# Substitutions in a minibinder against a bacterial glycosyltransferase

The starting design was a 68-residue, three-helix minibinder that leaned on its target, a bacterial glycosyltransferase family 2 protein, mainly through its first helix and the loop that followed.

Target sequence: MESLSVTIITYNEGKDIRDCLESVKWADEIIIVDSFSTDKTVDICEEYTDKIYKEEWKGYASQKNSAIDKAKSDWILSIDADEKVPNPLKEEIFSVLSSPNKKEGYFIARKNFFCGRWIKHGGWYPDYTMRLFRKGKGRFPVREVHESAVVTGATGYLTNPLEHYTYQSVSDFLQRMNQYSSLSAQEYFHKGKRAKLIQIIFGPIFTFIRMYIIQRGFLDGYLGLLLSVLYSYYTFTKYAKLKELVDSHSPG

Starting binder: DDDRRERLFLALARLFQFFFKEEADDPLFENPSSQARAFFAEYGDDDPDYRSARRLLAAYFRYQLRRR

In silico complex, binder last:
Amino acid sequence: MESLSVTIITYNEGKDIRDCLESVKWADEIIIVDSFSTDKTVDICEEYTDKIYKEEWKGYASQKNSAIDKAKSDWILSIDADEKVPNPLKEEIFSVLSSPNKKEGYFIARKNFFCGRWIKHGGWYPDYTMRLFRKGKGRFPVREVHESAVVTGATGYLTNPLEHYTYQSVSDFLQRMNQYSSLSAQEYFHKGKRAKLIQIIFGPIFTFIRMYIIQRGFLDGYLGLLLSVLYSYYTFTKYAKLKELVDSHSPG
Amino acid sequence: DDDRRERLFLALARLFQFFFKEEADDPLFENPSSQARAFFAEYGDDDPDYRSARRLLAAYFRYQLRRR
Repeated sequence: MESLSVTIITYNEGKDIRDCLESVKWADEIIIVDSFSTDKTVDICEEYTDKIYKEEWKGYASQKNSAIDKAKSDWILSIDADEKVPNPLKEEIFSVLSSPNKKEGYFIARKNFFCGRWIKHGGWYPDYTMRLFRKGKGRFPVREVHESAVVTGATGYLTNPLEHYTYQSVSDFLQRMNQYSSLSAQEYFHKGKRAKLIQIIFGPIFTFIRMYIIQRGFLDGYLGLLLSVLYSYYTFTKYAKLKELVDSHSPG
Repeated sequence: DDDRRERLFLALARLFQFFFKEEADDPLFENPSSQARAFFAEYGDDDPDYRSARRLLAAYFRYQLRRR
């Protein structure tokens, strides 16, 4: 069976990191790249590995690639500090690493839990990303946000998903959405986009229809409705913040 | 009448196509190809730049306009 390094990037993940590390303590190597956490994150990581590297934040792709470069095993499993590898996925990974007919990389789905409930629709599942790949065959492309590596060679899919316990409450979700709407407005502004009346009015409507109707969010019951409304609010505030940016940079 | 319905459907298709592209540029929607795959899973199309989604919606609206 070929060897496996698990790579994890962290910053102030003290709430989640123990469950993550417990789920992968069976790996041959665990590599942590920490961006100078101020909570118990590093202390917890030290219980599982001595391969902890502190590095200034350079972006998701750069941090993940830094962790990959430090790994010494034949294979890389790249996971986030708030994800877990359940036993069925662990067993499937072992089966792949023992198989004579391996591909160079494997996509793994992610079960995303909102307020403790698995969200199956609205664009939240299966949520495949490239997570398991042969050392030297996979890298994360440099851009602002990217969860999937790119692999040179043949790729396949695993059947068992990762678990991701995202927001525990509506309040947590809204706090994150306030941050994201600001970042997305800045990204749109950098790209020269404008917040016209059509975007402010119909953007939120489109987001709701896309998530709730087209992506069948209604099949997730109340939480599907809630998420669709919350993302529509996000879209509205994104365009409102974009308008503020455009107006504040007007020459007049 | 039928001309009004056709113009309305074409306008809606163009509006949907515009906002599909707009959302592809949004960093919160971190995996636009995953969103496209989820949208078209039932239709068997996973084009990451939403091009197939746009063409499918346009074809659907044209089909509905012809079915009078």

The binder's F16, F18, F19 and F20 lay along the target helix bearing Q199, F206 and I214. Its acidic E22, E23, D25 and D26 paired with target lysines and an arginine, while its L28 and F29 rested against target tyrosines.

All structures and outcomes here were computed predictions, assessed at the interface, rather than measurements. Each variant carried substitutions in the binder and was compared with the current lead, initially the starting design.

## F29Y+E42L

Binder F29 lay against target Y231 and Y234, and E42 grazed target R216. With F29Y+E42L, the binder was predicted to bind about as avidly as the current lead, which stayed in place. Y29 kept target Y231 and hydrogen-bonded to R210 but left Y234, while L42 made no lasting contact. Gains and losses may have cancelled.

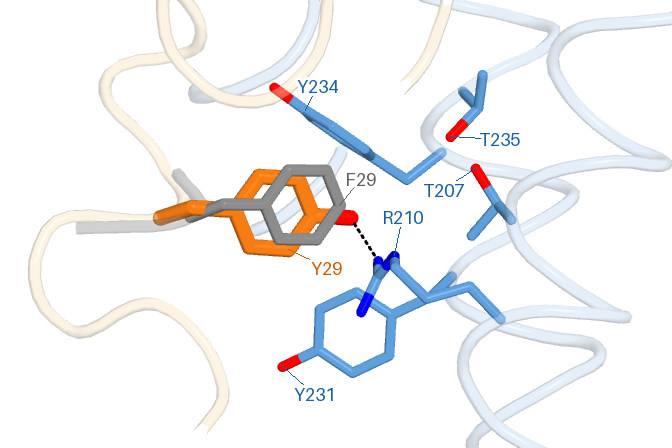
F29Y near target R210, Y231 and Y234, with the old side chain gray, the new one orange and target residues blue. Here and below, any dashes link polar atoms that lie close in one sampled model; the discussion ignores those that don't recur across predictions.

## E23V+L28F

Binder E23 lay against target F206, hydrogen-bonded to T207 and formed a salt bridge with R210. L28 sat among target M177, Y180, Y231 and Y234. The predicted effect of E23V+L28F on binding was negative, and the variant was dropped. It could not be placed reliably on the target. Valine cannot reproduce glutamate's polar bonds, a plausible cause, although this pair alone could not assign blame.

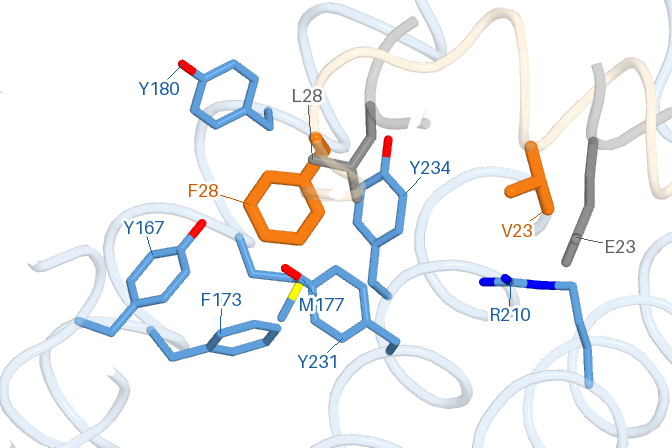
E23V+L28F near target M177, Y180, R210, Y231 and Y234.

## E22W+E23N

Binder E22 hydrogen-bonded to target Y188 and Y239 and paired with K193, while E23 held target T207 and R210. In the models, E22W+E23N seemed to leave affinity lower, so it too was discarded. Again the binding position was uncertain. Both substitutions removed a negative charge facing a positive one. Having featured in both setbacks, E23 looked important, though it was never changed alone.

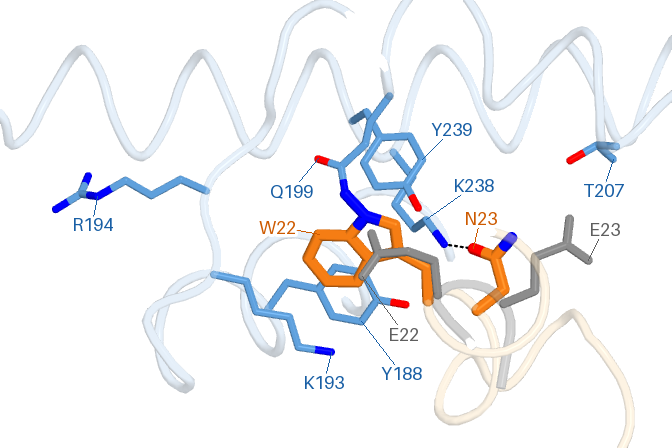
E22W+E23N near target Y188, K193, T207 and Y239.

## L28F+R68Q

Binder L28 occupied the target patch of M177, Y180, Y231 and Y234, whereas the terminal R68 had no stable partner. Upon L28F+R68Q, the complex was predicted to form more readily, and this variant became the current lead.

F28 kept the leucine's neighbors and also reached target Y167 and F173, while Q68 stayed free. The binder shifted, bringing its F29 against target T207 and costing its D25 a salt bridge to target K191. A larger ring filling an aromatic patch was the likeliest explanation, though R68Q may have contributed. The result also pointed to E23V as the liability in E23V+L28F.

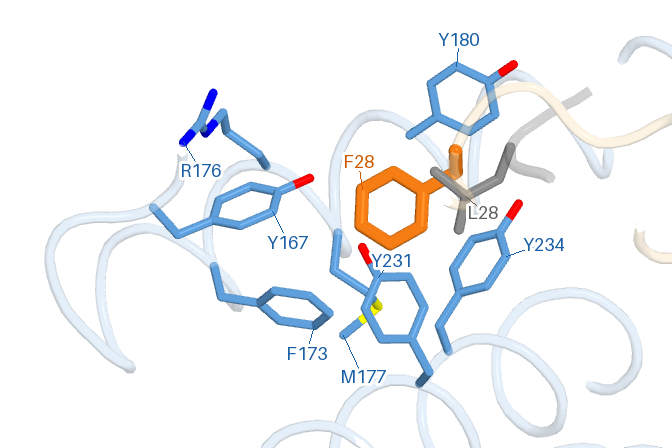
L28F among target Y167, F173, M177, Y180, Y231 and Y234.

## P32Q+Q64A

Neither binder P32, in the second helix, nor Q64, in the third, touched the target consistently. Modelled engagement by the P32Q+Q64A variant intensified, and both substitutions were carried forward. Q32 lay along target R210 and hydrogen-bonded to it and to Q215. A64 brushed target I214 and Q215, and binder L65 met target R216. Glutamine offered polar bonds that proline could not, and alanine may have allowed a closer approach, but their shares could not be separated.

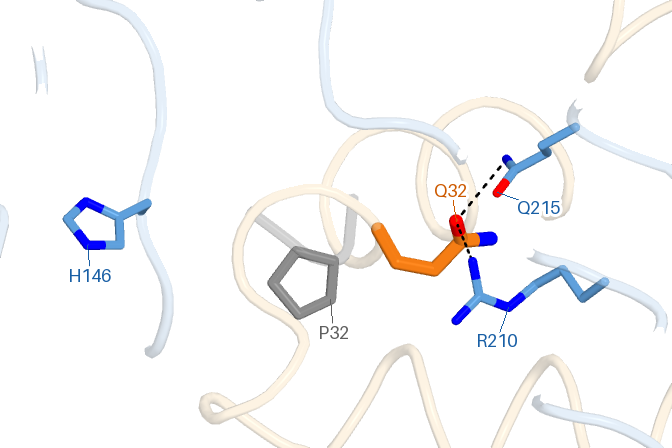
P32Q near target H146, R210 and Q215.

## N31P

Binder N31, at the start of the second helix, hydrogen-bonded to target R110. The computed outcome of N31P for engagement was an improvement, making it the current lead. P31 gave up that bond and settled against target W124 and D127. Binder Q32 lost its bond to target Q215 but gained W124 and M211, and binder Q35 reached target G123. Proline suits both a helix's first turn and the face of a tryptophan, so it may have seated this helix more snugly.

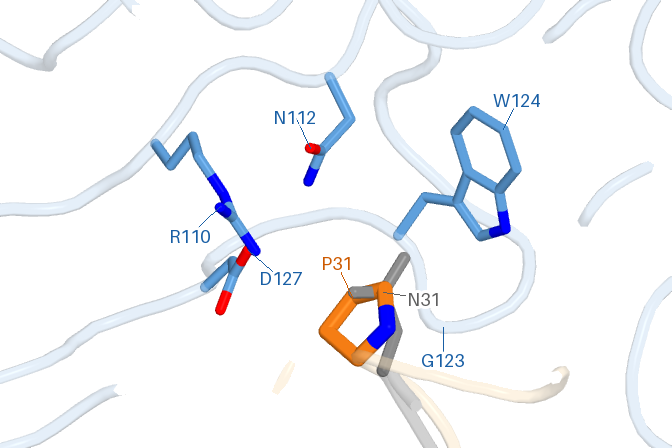
N31P near target R110, G123, W124 and D127.

## Q68Y

By now the binder's terminal Q68 hydrogen-bonded to target H121. With Q68Y, the binder was expected to bind about as avidly as the current lead, and glutamine was retained. Y68 rested against target Y128 instead. Trading one peripheral contact for another probably mattered little at a mobile chain end.

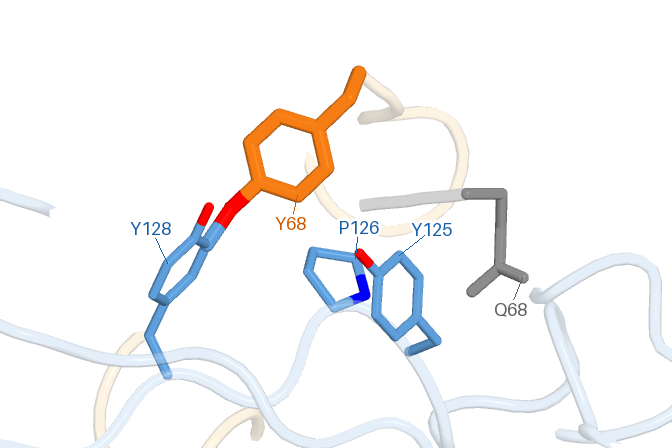
Q68Y near target Y125, P126 and Y128, with the old binder overlaid on the new pose.

## F16N+L65K

Binder F16 leaned on target F206, and L65 lightly touched target R216. The modelled effect of F16N+L65K on binding was negative, and neither was kept. N16 still reached target F206, while K65 found no partner. Asparagine offered much less nonpolar surface, and lysine placed a positive charge near an arginine, so either could have been responsible.

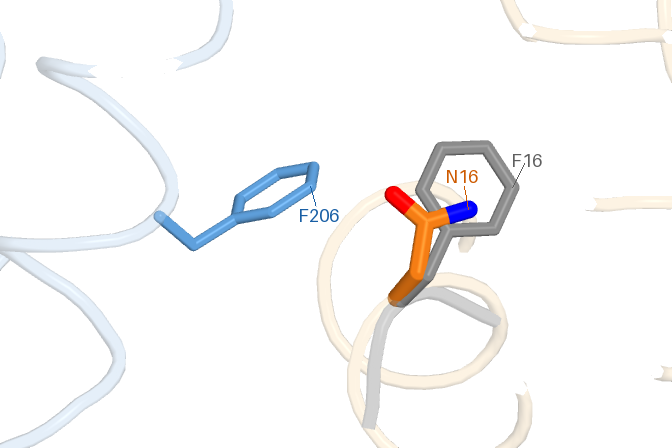
F16N beside target F206.

## F19D+R37L

Binder F19 nestled among target Q199, F202, G203, F206 and Y239, while R37 had no regular partner. F19D+R37L seemed to leave predicted affinity far lower and was rejected. D19 lost its hold on the target, L37 met target R210, and the binder moved, parting its E22 from target Y188 and its E23 from target F206. Replacing a ring with a charge on this largely nonpolar surface probably removed an anchor, although R37L was not tested separately.

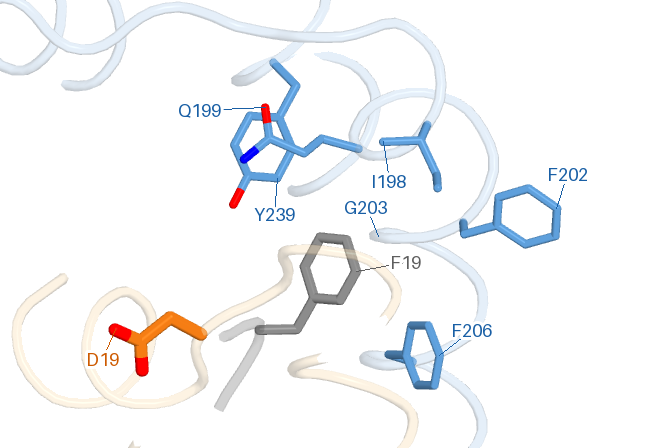
F19D near target Q199, F202, G203, F206 and Y239.

## S52G

Binder S52 sat in the third helix, away from the target. Upon S52G, the complex was predicted to form about as readily, and the current lead stood. G52 was equally remote, and any cost of putting flexible glycine in a helix did not show at the interface.

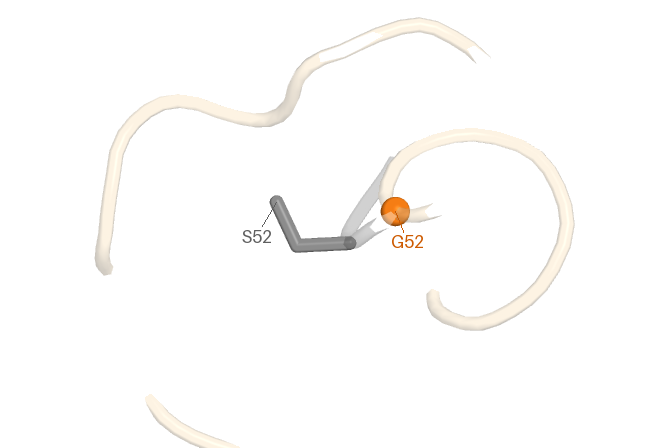
S52G, with no target residue close enough to draw.

## D26S+F29V

In the binder's loop, D26 hydrogen-bonded to target Y234 and paired with K238, while F29 contacted target T207, Y231 and Y234. Predicted engagement by the D26S+F29V variant waned sharply, and it was set aside. No trustworthy binding arrangement emerged. Serine lacked the charge and valine the ring, so the loop probably depended on at least one of these features.

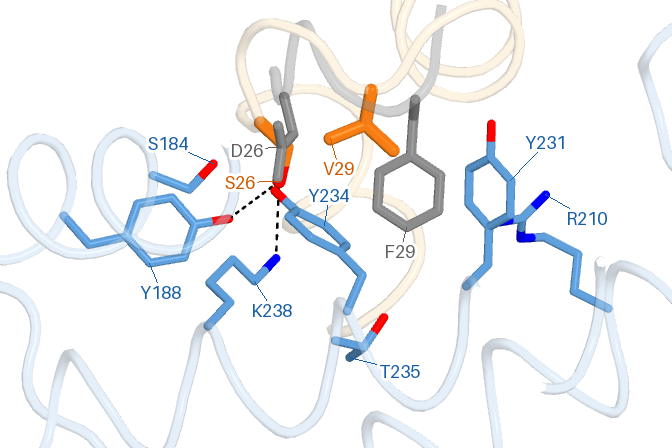
D26S+F29V near target Y231, Y234 and K238.

## S34R

Binder S34, in the second helix, made no persistent target contact. The computed outcome of S34R for engagement was essentially no change, so serine stayed. R34 formed a salt bridge with target D127 and touched T129, but also approached the positive R110. Repulsion may have offset the attraction.

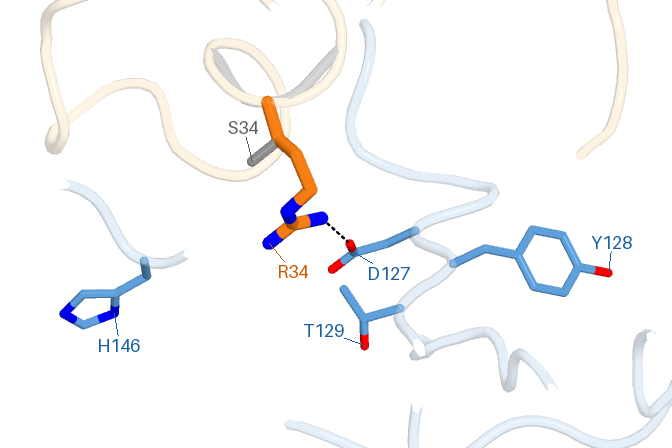
S34R near target D127, Y128, T129 and H146.

## F61I

Binder F61, in the third helix, rested on target I214. With F61I, the binder was predicted to bind about as avidly as the current lead, which was retained. I61 no longer reached the target, while binder Y60 gained a contact with target R210. The ring was apparently dispensable, or its neighbor compensated.

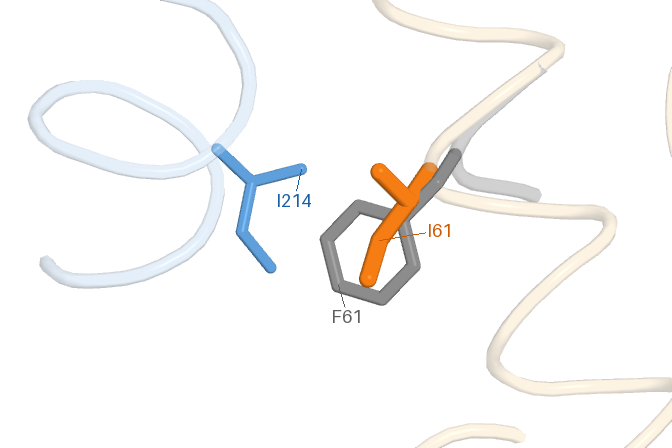
F61I beside target I214.

## L65V

Binder L65 only skimmed target R216. The predicted effect of L65V on binding was roughly neutral, and it was not adopted. The shorter V65 lost that contact, while binder Y60 hydrogen-bonded to target Q215. Leucine's touch therefore seemed minor, suggesting that F16N+L65K had suffered from the asparagine or the added charge.

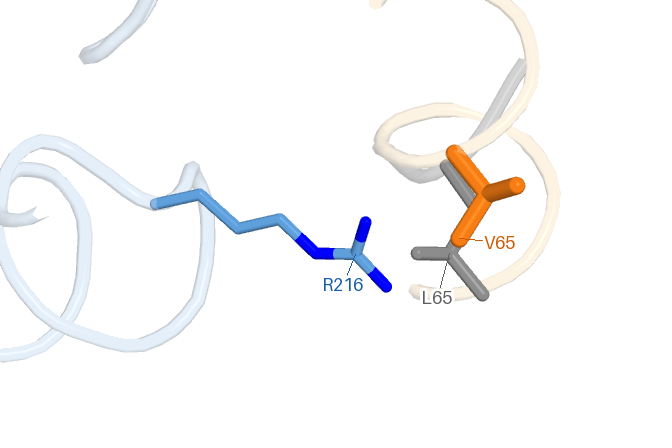
L65V beside target R216.

## F28R

Binder F28 lay among target Y167, F173, M177, Y180, Y231 and Y234. F28R seemed to leave modelled affinity lower, so phenylalanine stayed. R28 kept target Y180 but turned toward L183 and a salt bridge with E187. That charge pair apparently could not repay leaving the hydrophobic patch, which both leucine and phenylalanine had occupied.

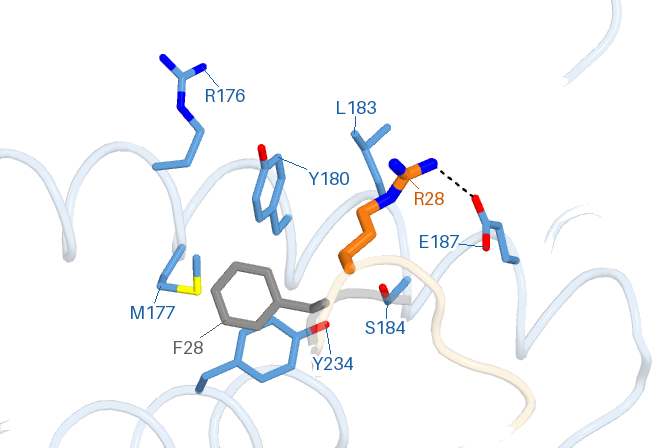
F28R near target M177, Y180, L183, E187 and Y234.

## F16Y

Binder F16, in the first helix, contacted target F206. Upon F16Y, the complex was predicted to form more readily, and the variant became the current lead. Y16 kept target F206 and added I214, which binder Y60 relinquished. No new hydrogen bond appeared, so the slightly longer aromatic side chain may simply have covered this surface better.

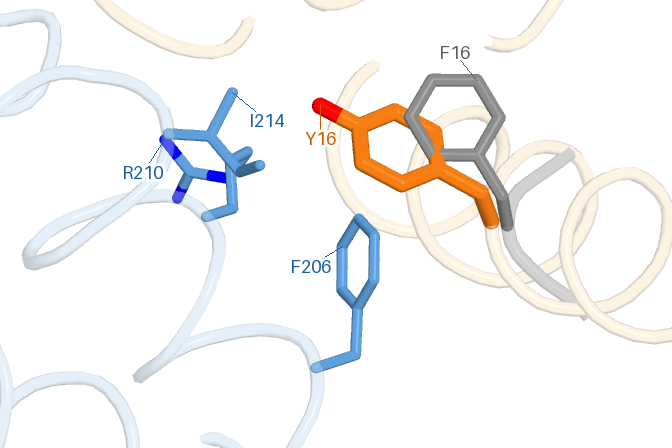
F16Y near target F206, R210 and I214.

## P48D

Binder P48 lay in the loop before the third helix, clear of the target. Computed engagement by the P48D variant waned, and proline was kept. D48 did not touch the target either, so the contacts offered no explanation. Proline may have helped hold the binder's shape.

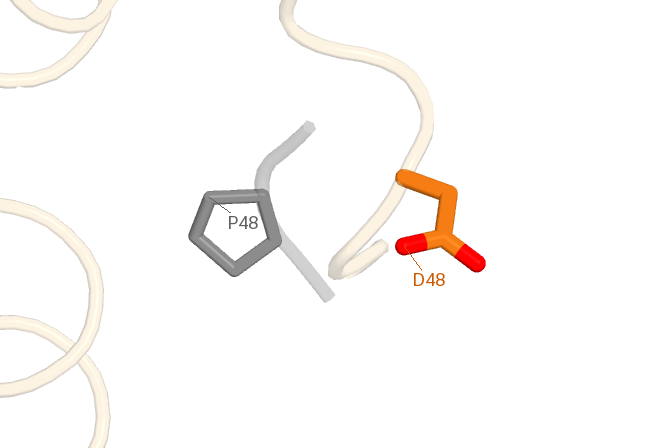
P48D, with the old binder overlaid on the new pose and no target residue close enough to draw.

## A64I

Binder A64 sat against target I214. The predicted outcome of A64I for engagement was a loss, and alanine remained. I64 contacted target Q215 instead, and binder L65 came away from target R216. The bulkier, branched side chain may have propped the third helix away, consistent with alanine having replaced the larger glutamine in an earlier lead.

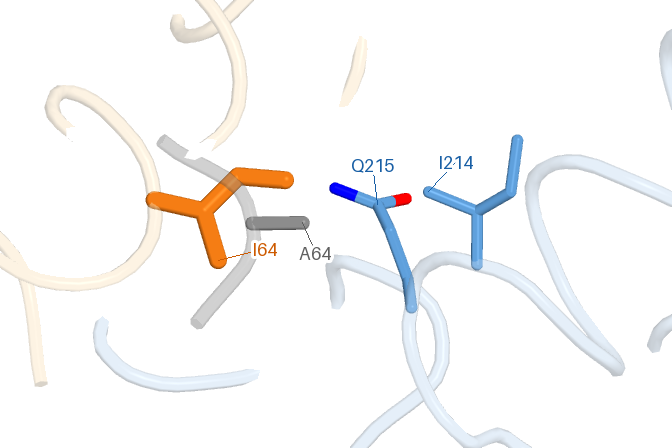
A64I near target I214 and Q215.

## The final design

The best design overall combined F16Y+L28F+N31P+P32Q+Q64A+R68Q. It was predicted to bind far better than the starting design, with a confidently modelled interface.

Final binder: DDDRRERLFLALARLYQFFFKEEADDPFFEPQSSQARAFFAEYGDDDPDYRSARRLLAAYFRYALRRQ

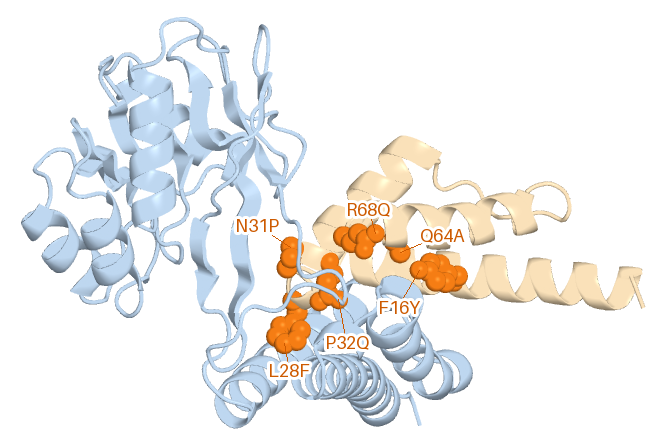
The final complex, with the target pale blue, the binder pale orange and side chains that differ from the start as orange spheres.

## What this target wants from a binder

The predictions favored aromatic binder side chains on two target surfaces. Along the target helix bearing F202, F206 and I214, these were Y16 and F19, supported by F18 and F20. In the loop, F28 filled the target patch around F173, M177 and Y180, with F29 beside it on target Y231 and Y234.

They also favored keeping binder E22, E23 and D26 opposite target K193, R210 and K238, respectively, although this evidence came from paired substitutions. Proline at binder position 31 suited target W124, and glutamine at 32, never tested alone, supplied a hydrogen bond to target R210. Binder position 64 did best small, and 48 as proline, while 34, 52, 61, 65 and 68 tolerated some change.

The predictions argued against putting charged or small polar residues in place of the interface rings, stripping those acids, or crowding position 64. A new salt bridge alone was no assurance of better predicted binding.